Designing an antibody Fv against a DUF2442 domain-containing protein

This site asks a binder to cover exposed aromatic and aliphatic side chains while also satisfying nearby acidic groups and backbone atoms, which are costly to take out of water without a polar partner. The target is a DUF2442 domain-containing protein from Pseudomonadota, and the binder is an antibody Fv. Every structure and every shift in binding here comes from computation, not experiment.

Target sequence: MDWDVVKVKPLDGYRLHLKLADGKEGIVDLTPLLSKKGFQELQDRDYFCRVFPFLGALTWPNGQDISPEWVLEHLTPNTEEVPV

Starting Fv: VH: QVQLVQSGAEVKKPGASVKVSCKASGYTFTSSGINWMRQAPGQGLEWMGWIRTFRGGTTYADKFQGRVTFTLDTSISTAYMELSRLRSDDTAVYYCARGRRGYPSPGFRLDIWGQGTLVTVSS VL: DVVMTQSPLSLPVTLGQPASISCRSSQSLSPYPGLNALHWYLQKPGQSPQLLIYLASRRFSGVPDRFSGSGSGTDFTLKISRVEAEDVGVYYCMQLITYPSTFGQGTKLEIK

The two are predicted to dock like this:
């Protein structure tokens, strides 16, 4: 699908830079999810960085995943350069 | 209680179309997808495709591309599968199932299935 | 398409004895080491399929602990430690590594 995540790059904090199948790019901040059931393991920064796209969803090695629909609702389009 | 309730059995002639409904209750309908499978008499399960209930995006198995259409009516939490140009080998029980995809819940599985809808195609 | 091959296709078992069902895929079901996109379903006579095991080894809610799943890559196993009468039905493995998702042919478990 056009909104499928095809590429992901971890940023500082708990943010991810994403590329979607339609070519759109943006940033999502996962900090609000870290307290949710099943997602507390992502608080480990080394584990958080092991994210990969799988069938359009953000996926972690122990089976946590985030739907592309959730990503679309929370994506900040990359229309400006991110400050360093 | 989470459930999917499908429409009743149908008898069709070759060349006709059938539309099966799948009504969801007990959960937020737009939080997951609806997958469609079929099972011919005495045979195994066959995946037909799925529809994303949030934004209606569809993925069809190539075998059914051009003959099947998935649609939604989110106001009544209902998904539909329409299969056209029916043949006798389309006789099967058709199932809908909730496909979980990541947050808000763990994905990669079909955790709730409808009761099935028998579609019989006979001349 | 990923071909899923189950063995045996017919499995007569004595009550209280163990049962083992094999599922093999034509390509790896592992998108990442330790994660396998392989699920097991049971279709009891006259019923819809029900989820037993997801991600190769994880029991779904309410599934008795006599059911266990193992394997990785292309070879997977479902085990029932002590078969009960309610376990009768057809067992299917299913992959979701790529579209279209595909099922094994089914293994019919019967009490002999």
């Amino acid at each position: 699908m056009d909104w499928d995540v095809v590429k992901v790059k971890p940023l500082d904090g708990y943010r991810l830079h994403l590329k979607l199948a339609d070519g759109k790019e943006g940033i999502v901040d996962l900090t609000p999810l870290l307290s949710k059931k099943g997602f507390q393991e992502l608080q480990d920064r080394d584990y958080f960085c092991r994210v990969f796209p799988f069938l359009g969803a953000l996926t972690w090695p122990n089976g946590q995943d985030i739907s592309p629909e959730w990503v679309l609702e929370h994506l900040t389009p990359n229309t400006e350069e991110v400050p360093v | 209680q989470v459930q999917l309730v499908q429409s009743g059995a149908e008898v069709k002639k070759p060349g006709a179309s059938v539309k099966v409904s799948c009504k969801a209750s007990g959960y937020t309908f737009t939080s997951s997808g609806i997958n469609w499978m079929r099972q011919a008499p005495g045979q195994g399960l066959e995946w037909m495709g799925w529809i994303r209930t949030f934004r209606g995006g569809t993925t069809y198995a190539d075998k059914f591309q051009g003959r099947v259409t998935f649609t939604l009516d989110t106001s009544i939490s209902t998904a539909y599968m329409e299969l056209s140009r029916l043949r006798s080998d389309d006789t099967a029980v058709y199932y809908c199932a909730r496909g979980r995809r990541g947050y808000p819940s763990p994905g990669f599985r079909l955790d709730i299935w409808g009761q099935g809808t028998l579609v019989t195609v006979s001349s | 398409d990923v071909v899923m091959t189950q063995s045996p296709l017919s499995l007569p078992v004595t009550l209280g004895q163990p049962a083992s069902i094999s599922c093999r895929s034509s390509q790896s079901l592992s998108p990442y080491p330790g994660l396998n996109a392989l699920h097991w379903y049971l279709q009891k006579p006259g019923q819809s399929p029900q989820l037993l095991i997801y991600l190769a080894s994880r029991r779904f809610s309410g599934v008795p602990d006599r059911f266990s799943g193992s394997g990785s890559g292309t070879d997977f196993t479902l085990k029932i430690s002590r078969v009960e009468a309610e376990d009768v039905g057809v067992y299917y493995c299913m992959q979701l590594i790529t579209y279209p998702s595909t099922f094994g042919q089914g293994t019919k478990l019967e009490i002999k």

H: and L: mark the binder's heavy and light chains, and residues without a prefix belong to the target. Numbering is sequential along each chain and follows no antibody scheme. Each variant is built from, and compared with, the template, meaning the best design so far.

Initially, CDR-H2 lies against M1, W3, E69 and E73. CDR-H3 hydrogen-bonds to the strand residue D65 and reaches F39, while the light chain covers F52, F54 and L55.

Variant 1. H:G107R replaces a CDR-H3 glycine whose backbone hydrogen-bonds to D65. The swap is predicted to be neutral, and the template stays. The arginine forms a salt bridge with D65 and hydrogen-bonds to the backbone of F54 and L55. These gains may only repay the cost of desolvating and ordering a long, charged side chain.

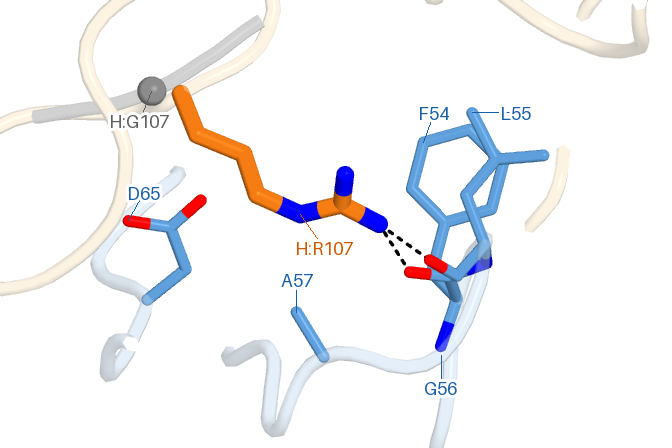
H:G107R near F54, L55 and D65, with the old side chain in gray, the new one in orange and target residues in blue. Throughout, dashed lines are the polar contacts of just the one model drawn; the text counts only contacts that most of the models share.

Variant 2. H:R52K/H:R55G alters two CDR-H2 arginines: both lie against W3, and H:R52 also touches M1. Predicted affinity falls. H:K52 pairs with E69 instead, and H:G55 makes no lasting contact. A salt bridge may be poor compensation for uncovering the tryptophan, though the swaps are not separated here.

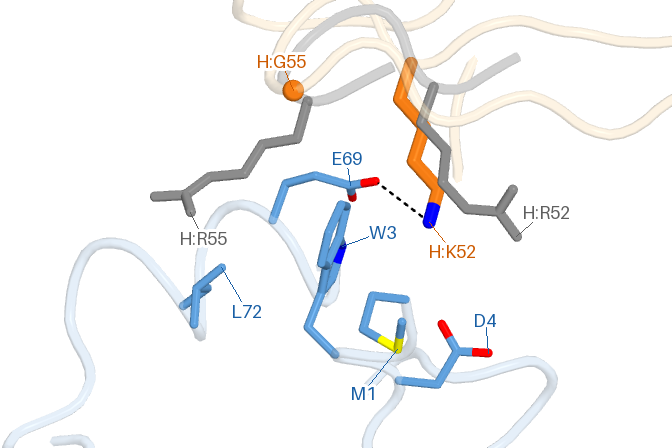
H:R52K/H:R55G with M1, W3 and E69.

Variant 3. H:F54R/L:P31R puts arginines where CDR-H2 meets E69 and E73 and where CDR-L1 rests on F52 and F54. This is a far poorer predicted binder. No reliable binding pose emerges, so contacts cannot explain the loss. A charge might suit the aromatic patch badly, but either swap could be responsible.

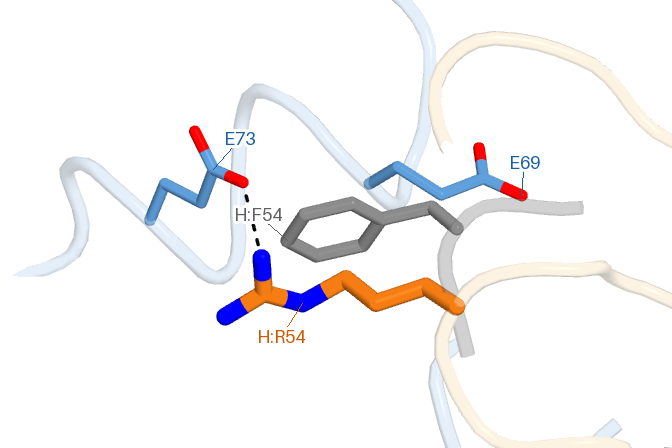
H:F54R beside E69 and E73.

Variant 4. H:P106S changes a CDR-H3 proline that only grazes D65. Predicted affinity holds about level, and the swap is not kept. The serine's backbone hydrogen-bonds to D65 while H:G102 loses its own bond to that residue, which suggests an even trade.

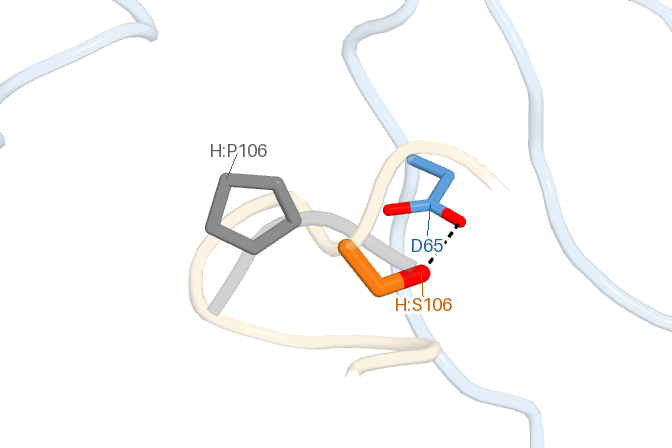
H:P106S next to D65.

Variant 5. H:G102I/H:S105I introduces branched side chains into CDR-H3, where the glycine's backbone binds D65 and the serine has no persistent partner. The variant underperforms in silico. Its pose is too uncertain to interpret, although isoleucine may restrict the shapes the loop can adopt.

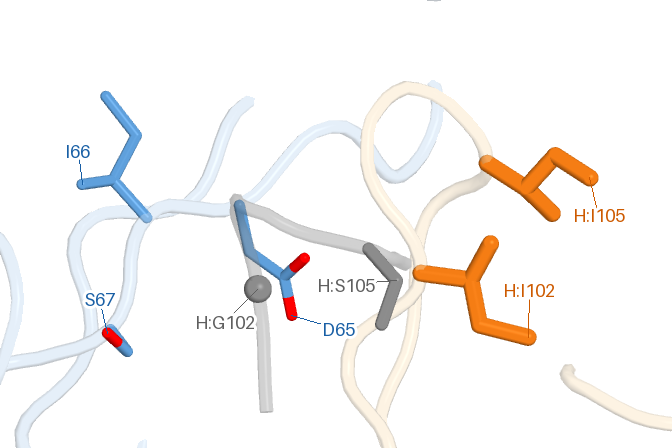
H:G102I/H:S105I overlaid on the earlier design's pose, near D65, I66 and S67.

Variant 6. L:R58K/L:L96W replaces a CDR-L2 arginine hydrogen-bonded to the N62 backbone and a CDR-L3 leucine resting on L55. The modelled interaction gets stronger, and this becomes the template. Both new residues make only glancing contact, but H:R101 gains a hydrogen bond to T59. The benefit may therefore be indirect, through a repositioned CDR-H3, and cannot be assigned to either swap.

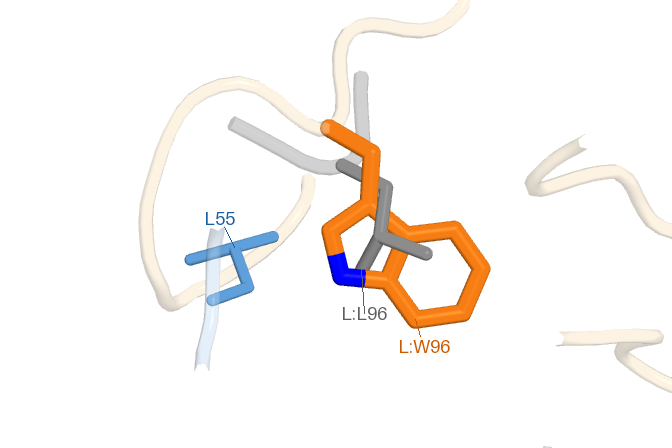
L:L96W beside L55.

Variant 7. H:R101Y exchanges a CDR-H3 arginine that forms a salt bridge with D65, hydrogen-bonds to T59 and the F54 backbone, and touches F54 and A57. The swap is predicted to be deleterious. Tyrosine lies against A57, S67 and P68 but makes none of those polar bonds. Packing apparently cannot replace a charged hydrogen-bond donor here.

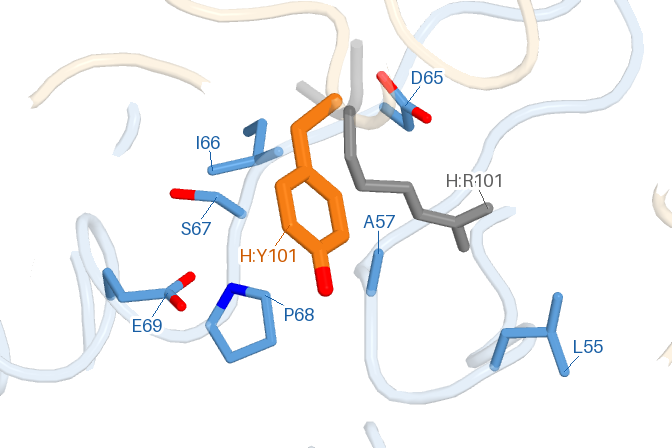
H:R101Y among A57, D65, S67 and P68.

Variant 8. In H:R55Y/H:G107D, the outgoing arginine contacts W3 and L72, and the glycine bonds through its backbone to G63 and D65. Predicted affinity falls sharply, and the Fv cannot be placed with confidence. Repulsion between the new aspartate and D65 is plausible, since arginine is tolerated at that position in variant 1, but the tyrosine may contribute.

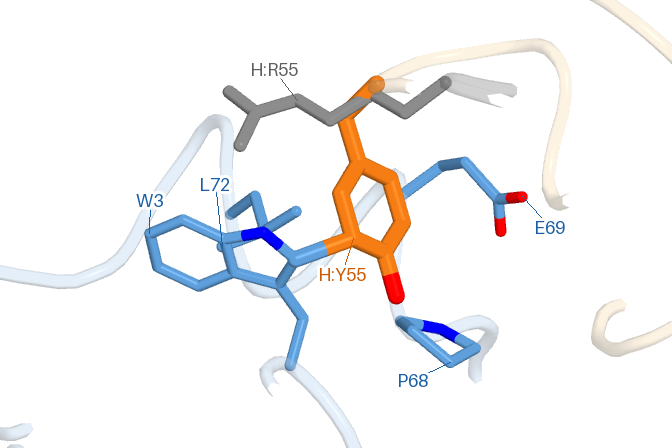
H:R55Y near W3, E69 and L72.

Variant 9. H:R52K, now alone, changes the arginine lying on M1 and W3. The modelled interaction gets weaker. Lysine retains both contacts and adds a salt bridge to D4, so the contacts do not explain the drop. Arginine's flat guanidinium group may simply fit this surface better than a compact amine.

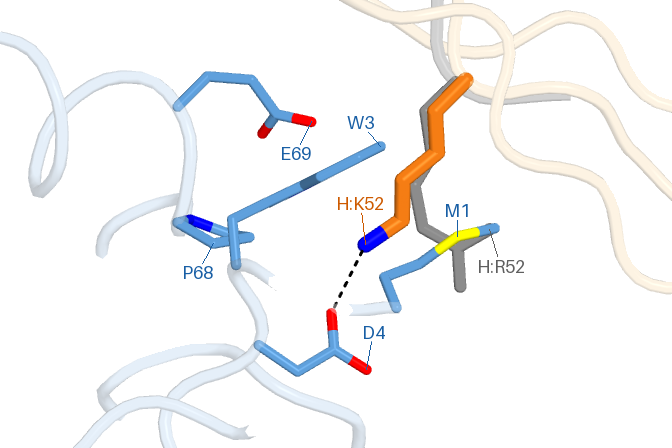
H:R52K with M1, W3 and D4.

Variant 10. L:Y32N shortens a CDR-L1 residue that sits against F52 and P61. The swap is predicted to be beneficial and joins the template. Asparagine still touches F52, and L:L35 now reaches it too. Farther off, H:F54 meets W3 and H:R100 forms a salt bridge with E69. Removing the ring may let the whole Fv settle differently.

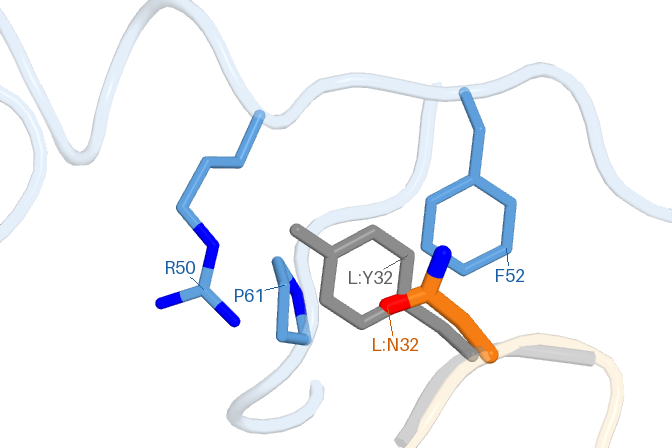
L:Y32N near R50, F52 and P61.

Variant 11. H:R101Y/H:Y103L replaces the arginine bonded to F54, T59 and D65, along with a CDR-H3 tyrosine that contacts L33, K36, F39 and W70 and makes backbone bonds to D65 and S67. The pair is predicted to be strongly deleterious. H:Y101 touches only S67 and P68, and H:L103 only F39. The lost polar network probably matters, as in variant 7.

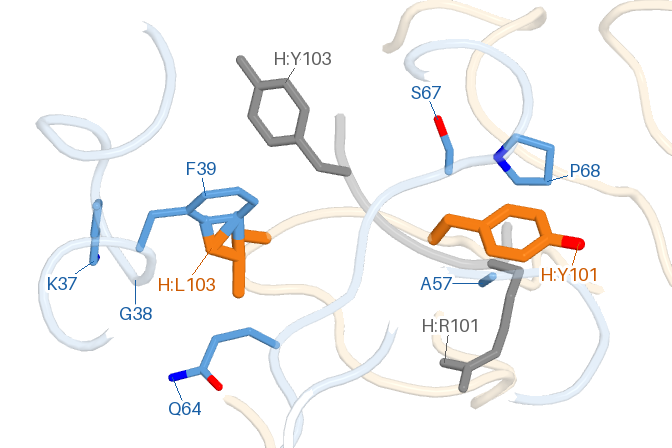
H:R101Y/H:Y103L with F39, S67 and P68.

Variant 12. H:R55K/H:R101Y changes the arginine covering W3 and the arginine paired with D65. The result underperforms heavily in silico. H:K55 contacts E69 instead, H:F54 also leaves W3, and H:Y101 keeps only A57. Uncovering the tryptophan may compound the loss of polar bonds.

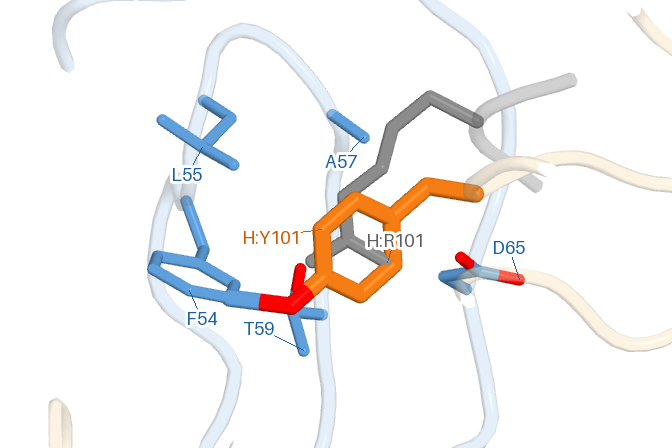
H:R101Y near F54, A57, T59 and D65.

Variant 13. L:I97L moves a branch point in a CDR-L3 side chain that rests on F54. This is a poorer predicted binder. Leucine still touches F54, but H:R100 loses E69, and H:R101 loses A57 and T59. Even an isomer can apparently shift the fit of the other chain.

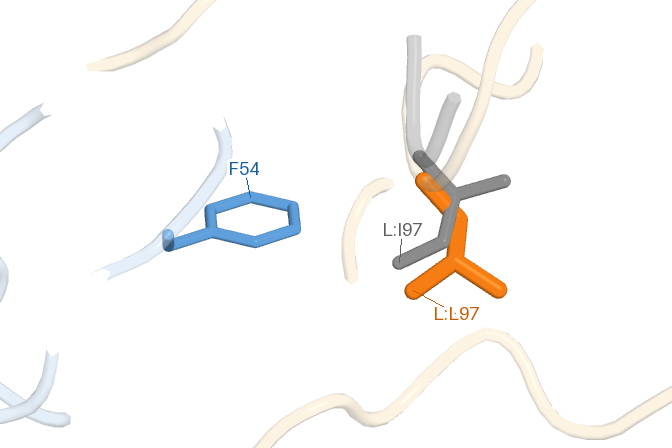
L:I97L against F54.

Variant 14. H:G99L/H:Y103L alters a CDR-H3 glycine with no lasting target contact and the tyrosine against L33, K36, F39 and W70. Predicted affinity rises, and both swaps enter the template. H:L99 stays off the target, while H:L103 keeps L33, K36 and F39 but gives up W70 and its backbone bonds. H:R101 gains P68, H:P106 gains G38, and the H:F108 backbone bonds to D65, though other contacts lapse, including the H:R100 salt bridge. The loop seems to reseat, with neither swap's share isolated.

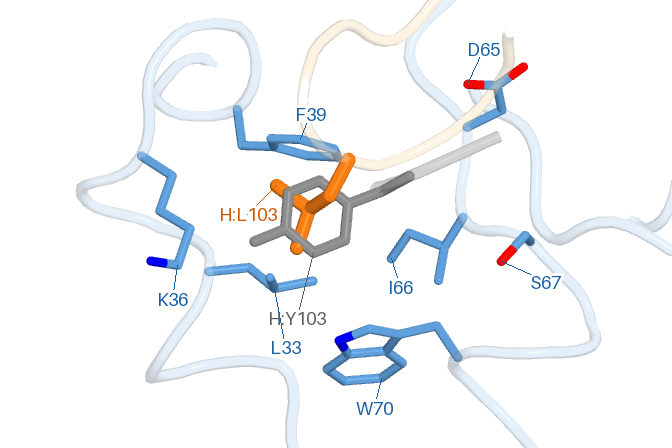
H:Y103L among L33, K36, F39 and W70.

Variant 15. H:G102L/H:G107T adds side chains to glycines whose backbones bind D65 and, for H:G107, also G63. The modelled interaction gets much weaker. Those bonds disappear, the new residues merely brush the target, and H:L103 leaves L33 and K36. The added bulk, at one position or both, probably distorts the loop.

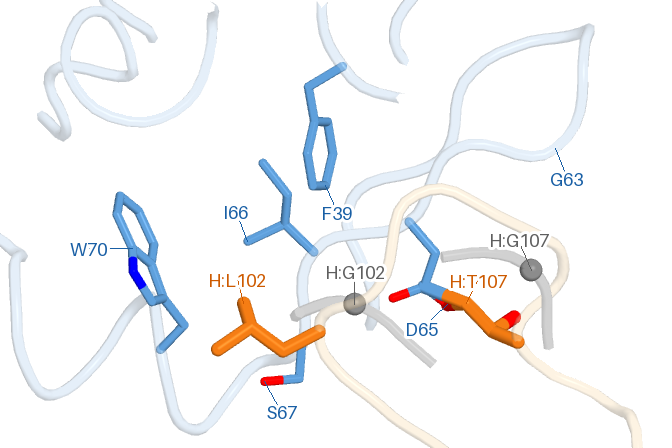
H:G102L/H:G107T near G63, D65, S67 and W70.

Variant 16. L:W96M replaces the CDR-L3 tryptophan lying on L55. The swap is predicted to be neutral and is not retained. Methionine skims F54 and L55, while H:F108 shifts from L55 to F54. An aromatic ring seems unnecessary at this position.

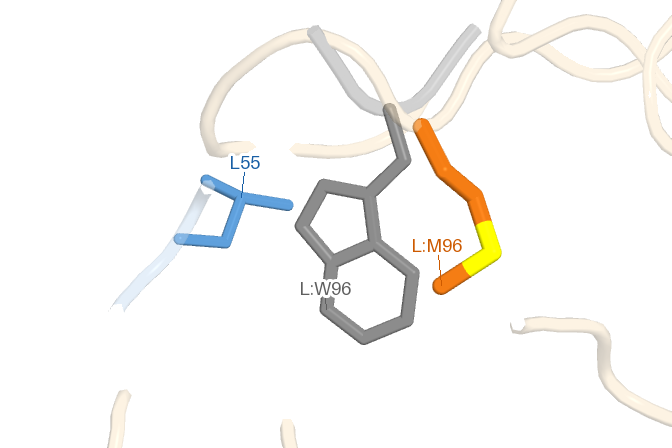
L:W96M beside L55.

Variant 17. H:P106S/L:T98Q changes the proline, which now rests on G38, F39 and Q64, and a CDR-L3 threonine that grazes L55. Predicted affinity falls steeply. Serine trades that packing for a hydrogen bond to D65, H:F108 loses its own bond there, and glutamine still only grazes L55. The proline probably has more to lose than in variant 4, although the glutamine cannot be ruled out.

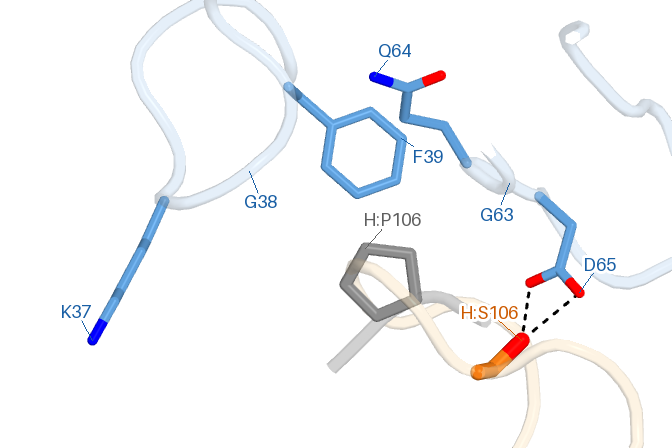
H:P106S with G38, F39, Q64 and D65.

The best design overall is variant 14, which carries H:G99L/H:Y103L/L:Y32N/L:R58K/L:L96W. It is a far better predicted binder than the starting Fv, and its interface is modelled with confidence.

Final Fv: VH: QVQLVQSGAEVKKPGASVKVSCKASGYTFTSSGINWMRQAPGQGLEWMGWIRTFRGGTTYADKFQGRVTFTLDTSISTAYMELSRLRSDDTAVYYCARLRRGLPSPGFRLDIWGQGTLVTVSS VL: DVVMTQSPLSLPVTLGQPASISCRSSQSLSPNPGLNALHWYLQKPGQSPQLLIYLASKRFSGVPDRFSGSGSGTDFTLKISRVEAEDVGVYYCMQWITYPSTFGQGTKLEIK

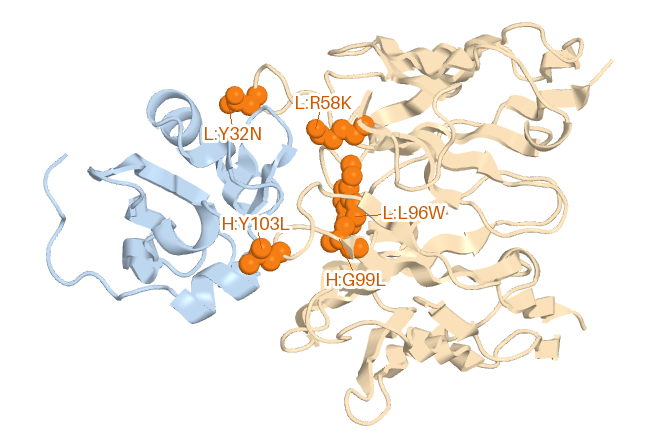
The final complex, with the target in pale blue, the binder in pale orange and side chains that differ from the start as orange spheres.

The predictions favor a CDR-H3 that meets D65 with its backbone, through H:G102, H:G107 and H:F108. Around that core, they favor a hydrogen-bonding arginine at H:101 and nonpolar packing near F39 from H:P106 and H:L103, the latter accompanied by H:L99. In CDR-H2, arginines at H:52 and H:55 suit M1 and W3, with the ring of H:F54 against E69 and L72. The F52, F54 and L55 patch takes mostly hydrophobic cover from L:P31, L:L35, L:A37, L:I97 and L:Y99, with asparagine preferred to tyrosine at L:32 and either tryptophan or methionine at L:96.

The predictions disfavor tyrosine at H:101 and even the conservative swaps H:R52K and L:I97L. On the weaker evidence of paired swaps, they also discourage bulk at H:102, aspartate or threonine at H:107, arginine at H:54 or L:31, and replacing H:R55 or a well-packed H:P106. Overall, they favor a well-seated CDR-H3 and intact hydrophobic cover over an extra salt bridge.